The site on this CHC2 zinc finger domain-containing protein from Bacteroidaceae poses a problem of mixed chemistry. Its helices and loops present leucines, tyrosines and a histidine among charges of both signs, so a binder must cover nonpolar surface while accommodating the polar groups around it. The binder here is a nanobody (VHH) of 116 residues. All structures and binding outcomes are computed predictions about the interface, untested by experiment.

Target sequence: MNIETAKQINLADYLHSLGYSPVKQQGINLWYKSPLREETEASFKVNTERNQWYDFGLGKGGGIIELAAHLYATDHVPYLLERIAEQTPHVHPVSFFYGTHALPISIC

Starting nanobody: QVQLVESGGGLVQPGGRLRLSCAASGFTSSILATQWYRQSPGTERELVAAIFRVLNRTDYGDSVKGRFTISRDNAKTTVYLEMNSLKPEDTATYYCSAYTVGGTYWGRGTQVTVSS

Folding the sequences together gives this model.
């Protein structure tokens, strides 16, 4: 997996693979309880058109690689690409509803 | 004040056991990962074990896999490294680190010596 391929992975599908579902949707934006901090209110936004996230509690944002860098506590991109591929072996070919609210996930 | 305090190091014979503790206090940001590193004189720090909060994942260095176990006390902000079947090559200073979005923090280390 390379950087370009990783950036095409839908953030909502990646978050779902981690056990996170949106709390609410407002247009193209999905709102989550942040995976990056302890909170009870949804302040983590995913823009489904840009495939980017922003955490309003932290004042930080990015794409899937930046999110994984925080989760795996490293900025070593080759390592992160391998970890993302391991986490999303069935998400990478995309869901039926491409890039948004994908309902069925094939689990091996 | 943010602090990481390692404890539980000491002198032990080969085949022995030790349990290291990493107690975190004063953190205002969530700790996303806690890691144990070790360093012998003249070498670079080596990752020993890691525990990730969101990923529900533990990782181990090849030389310790099957012998060491990392765990977290959810009632306290303490992470443990249980070290079994200790070998002379496990002799090192063991450091705890905590990753937050705001930065990485390190403890001062605890010495583990495995010698007959």

Numbering is sequential along each chain and follows no antibody scheme. Each round makes one mutation in the parent sequence, the best design so far.

## Round 1: L55T

L55T, in CDR2, is expected to help. Leucine lies against target L71 and Y72, while the smaller, more polar threonine keeps only Y72, and binder R57 gains contact with target R83. The shorter side chain may let the loop settle more comfortably. T55 enters the parent sequence.

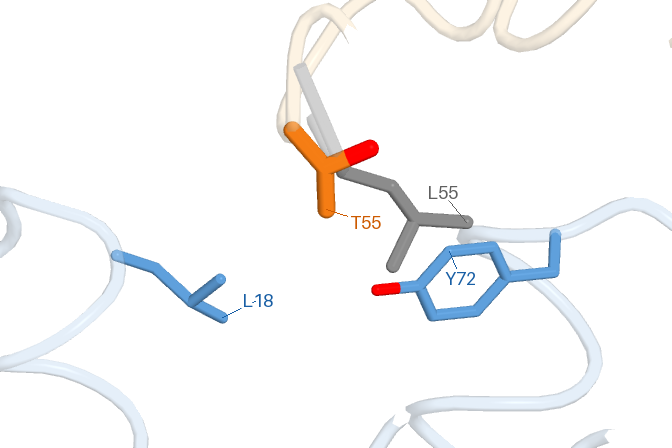
L55T beside target L18 and Y72, with the old binder laid onto the new pose, the old side chain gray, the new one orange and target residues blue. Throughout, dashed lines are the polar contacts of just the one model drawn; the text follows the consensus of the predictions, so the two can differ.

## Round 2: S30N

With S30N in CDR1, computed binding goes down. Serine touches target R37 and hydrogen-bonds to the E38 backbone. Asparagine keeps both interactions, reaches target L36 and bonds to the P35 backbone, and binder V101 also gains contact with L36. However, binder R53 loses its own bond to that P35 backbone, so the amide may merely displace an existing partner. S30 stays.

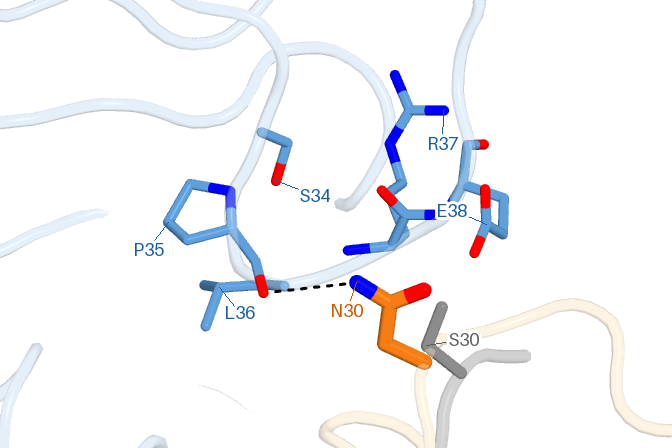
S30N with the target loop from S34 to E38.

## Round 3: R57W

The CDR2 mutation R57W is expected to hurt badly. Arginine forms a salt bridge with target E86 but rests against the like-charged R83. Tryptophan gives up the bridge, contacts target Y72 and R83, and hydrogen-bonds to Y79. The nanobody also shifts, suggesting that the double ring fits only at the expense of the wider interface. The mutation is dropped.

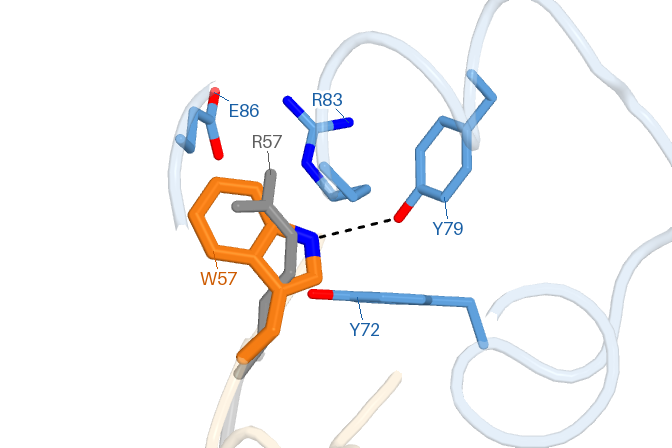
R57W among target Y72, Y79, R83 and E86.

## Round 4: V54G

Computed binding drops steeply with V54G, and the parent sequence stands. This CDR2 valine nestles against target L18, Y20 and L71, a largely nonpolar patch. With glycine, the nanobody cannot be placed reliably. Removing the side chain probably leaves the patch uncovered and loosens the loop.

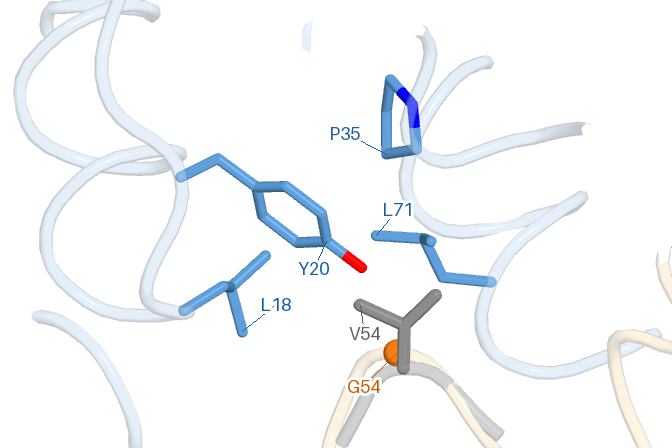
V54G with target L18, Y20, P35 and L71.

## Round 5: L32G

L32G, in CDR1, sends computed binding far down. Leucine spans target L36 and H70, whereas glycine only grazes L71, and binder V101 loses contact with target K60. The leucine seems both to bury surface and to steady the neighboring CDR3, and it is retained.

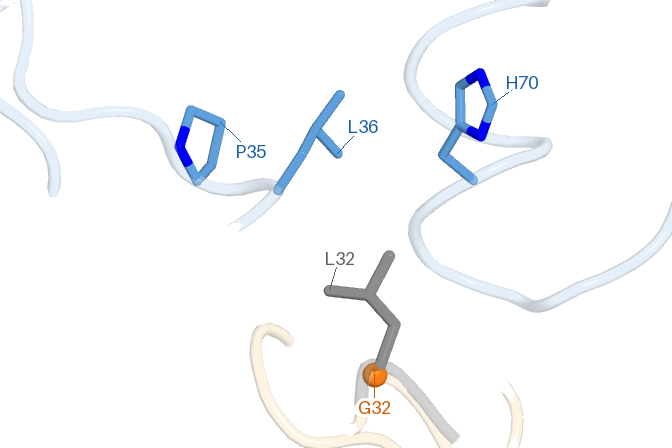
L32G near target P35, L36 and H70.

## Round 6: F52L

In CDR2, F52L is expected to hurt. Both side chains lean on target Y72, so no lost partner explains the result. A flat aromatic ring may simply match the tyrosine better than a branched aliphatic group does. F52 remains.

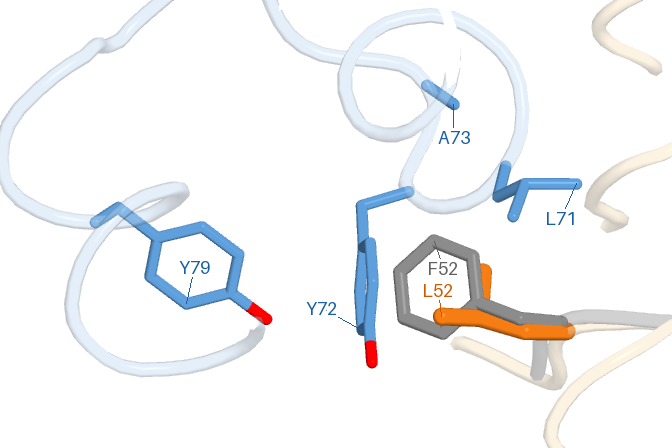
F52L alongside target L71, Y72, A73 and Y79.

## Round 7: Y99H

Computed binding falls sharply with Y99H in CDR3. Tyrosine lies against target H70 and A73 and hydrogen-bonds to H70. Histidine keeps only A73, and binder V101 parts from target K60. Although aromatic and able to hydrogen-bond, the smaller ring apparently lacks the necessary reach. The parent sequence is unchanged.

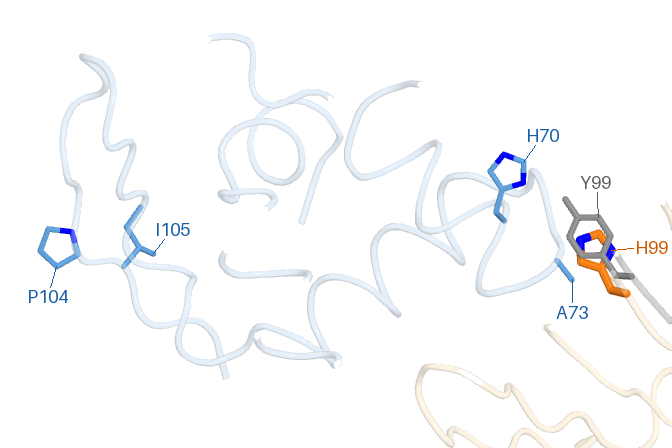
Y99H with target H70, A73, P104 and I105.

## Round 8: Y99I

Y99I is expected to hurt severely and is set aside. The variant yields no dependable pose, so its contacts are unknown. Isoleucine has neither the ring nor the hydroxyl with which tyrosine meets target H70, which suggests that hydrophobicity alone is insufficient here.

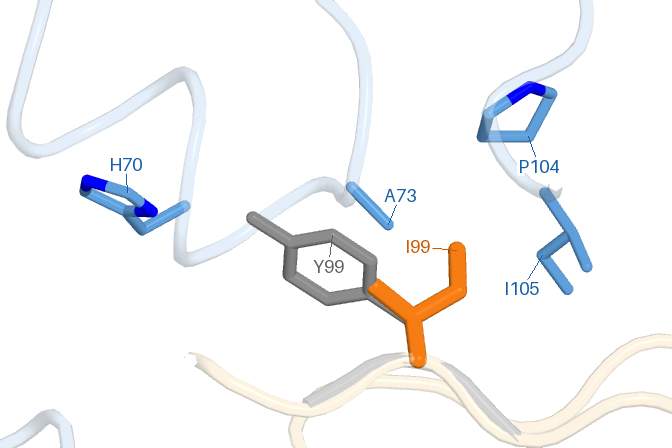
Y99I laid onto the parent's pose, near target H70, A73, P104 and I105.

## Round 9: V54Y

With V54Y, computed binding goes down heavily. No trustworthy arrangement of the complex emerges to replace valine's fit against target L18, Y20 and L71. Tyrosine may be too bulky or too polar for this patch. Together with the glycine result, this points to a compact hydrophobic side chain, and V54 is kept.

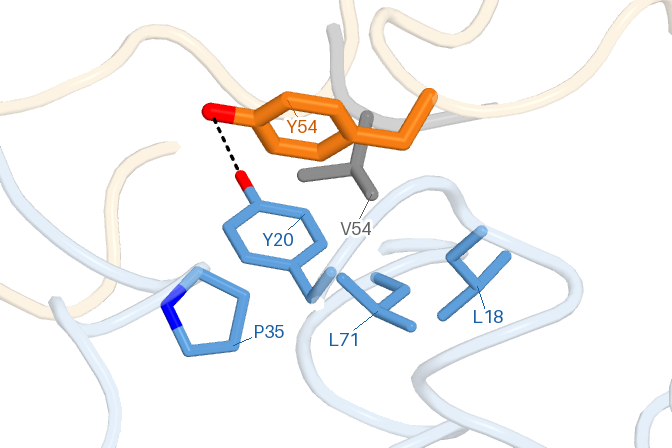
V54Y beside target L18, Y20, P35 and L71.

## Round 10: R57Y

With R57Y, computed binding goes up. Tyrosine gives up the salt bridge to target E86, but it contacts R83 without charge repulsion and adds contact with Y72. Tryptophan also removes the charge and touches these residues, so neutrality cannot be the whole explanation. The single ring probably fits without displacing the nanobody. Y57 joins T55 in the parent sequence.

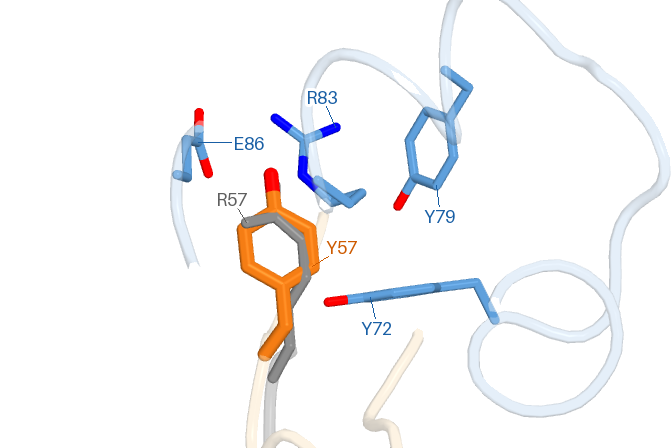
R57Y among target Y72, Y79, R83 and E86.

## Round 11: D59E

D59E, in CDR2, leaves computed binding about level. Aspartate and glutamate each hydrogen-bond to target Y79, so the site appears to tolerate an extra methylene while the carboxylate is preserved. Without a clear gain, D59 stays.

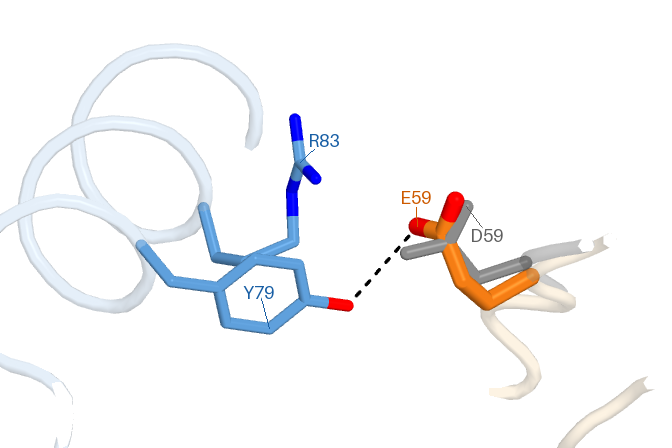
D59E near target Y79 and R83.

## Round 12: L32R

L32R is expected to hurt greatly. Arginine replaces leucine's packing against target L36 and H70 with hydrogen bonds to the L36 backbone and to H70. Meanwhile, binder Y99 loses both its bond and its packing with H70, and binder V101 loses target K60. The long, charged side chain seems to compete with CDR3 for the histidine, and it is not adopted.

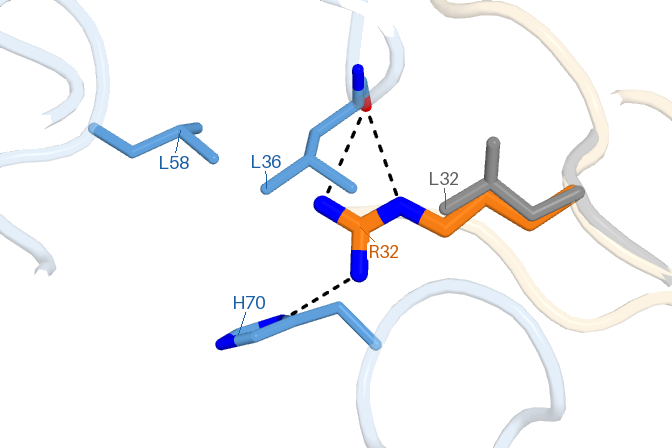
L32R with target L36, L58 and H70, the old binder laid onto the new pose.

## Round 13: L32I

Computed binding goes far down with L32I, so L32 stays. No reliable pose is found to show what becomes of the contacts with target L36 and H70. Because isoleucine matches leucine in size and hydrophobicity, its branching next to the backbone is a plausible cause.

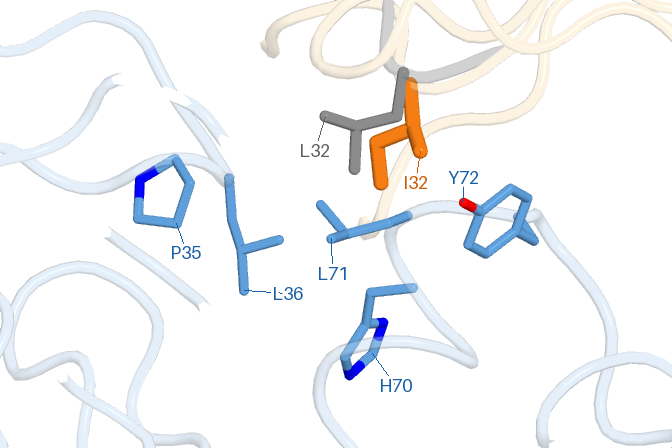
L32I laid onto the parent's pose, near target P35, L36, H70, L71 and Y72.

## Round 14: D59V

D59V is expected to hurt considerably and is discarded. Valine cannot reproduce aspartate's hydrogen bond to target Y79 and only brushes that residue. Since glutamate is tolerated, the likely requirement is an acceptor for the tyrosine hydroxyl.

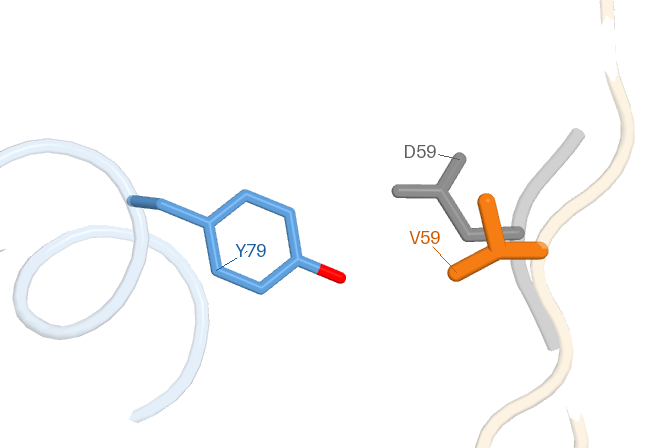
D59V beside target Y79.

## Round 15: V101I

Computed binding is essentially unchanged by V101I in CDR3. Both residues sit against target L58, K60 and H70, although with isoleucine, binder L32 loses contact with H70. There seems to be room for the added carbon but no net benefit, and V101 remains.

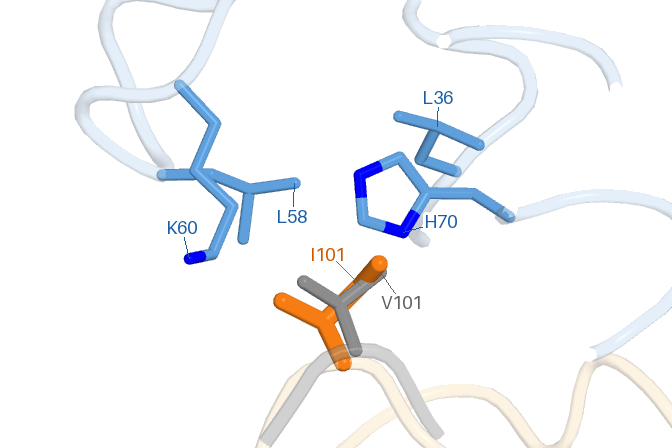
V101I with target L36, L58, K60 and H70.

## Round 16: Y99N

Y99N brings computed binding down. Asparagine retains target A73 but loses H70. Binder L32 and V101 also lose H70, and V101 separates from target K60. The contacts do not explain why this costs less than histidine does, but both results suggest that tyrosine's hold on H70 matters. Y99 is kept.

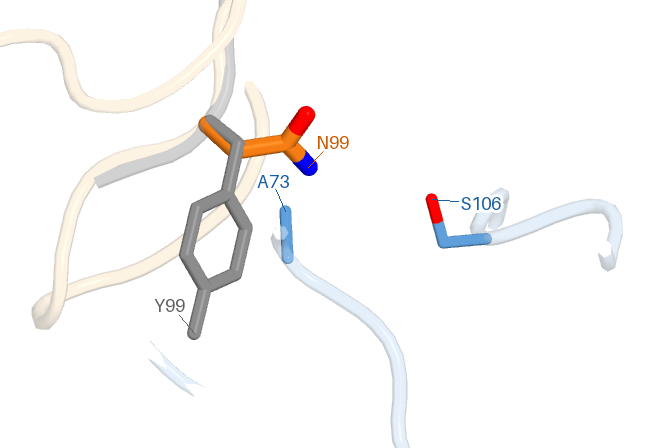
Y99N near target A73 and S106, the old binder laid onto the new pose.

## The resulting design

The best design is L55T/R57Y. Its interface is predicted with confidence, and its computed binding is far above that of the starting nanobody.

Final sequence: QVQLVESGGGLVQPGGRLRLSCAASGFTSSILATQWYRQSPGTERELVAAIFRVTNYTDYGDSVKGRFTISRDNAKTTVYLEMNSLKPEDTATYYCSAYTVGGTYWGRGTQVTVSS

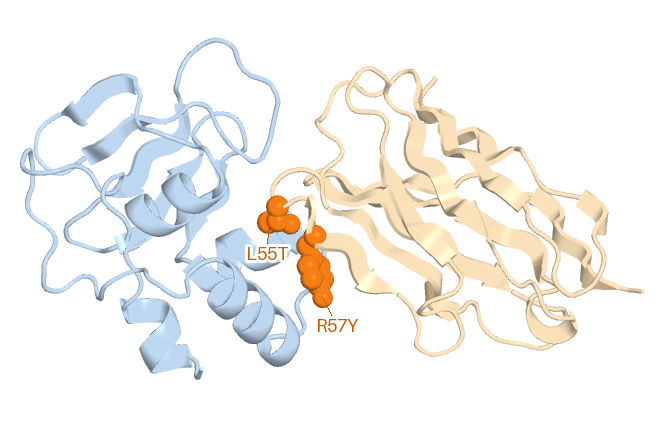
The whole final complex, with the target pale blue, the binder pale orange and the L55T/R57Y side chains as orange spheres.

## What the target asks of a binder

The predictions favor a closely fitted group around target H70: leucine at binder position 32, tyrosine at 99 for both packing and a hydrogen bond, and valine or isoleucine at 101. The target patch of L18, Y20, P35 and L71 is best served by a compact valine at binder position 54.

Around target Y72, they favor phenylalanine at binder position 52, the small threonine at 55 and tyrosine at 57, which also offers a neutral surface to target R83. Polar contacts complete the interface, with a carboxylate at binder position 59 for target Y79 and serine at 30 for the target E38 backbone. Binder R53, never varied, forms a salt bridge with that same glutamate.

The predictions disfavor glycine at the binder's hydrophobic positions 32 and 54, a charge or altered branching at 32, and oversized rings such as tyrosine at 54 or tryptophan at 57. They also argue against giving up the ring at 52, the tyrosine at 99 or the acceptor at 59. An added hydrogen bond is best avoided when it displaces a neighbor's bond or moves the whole binder.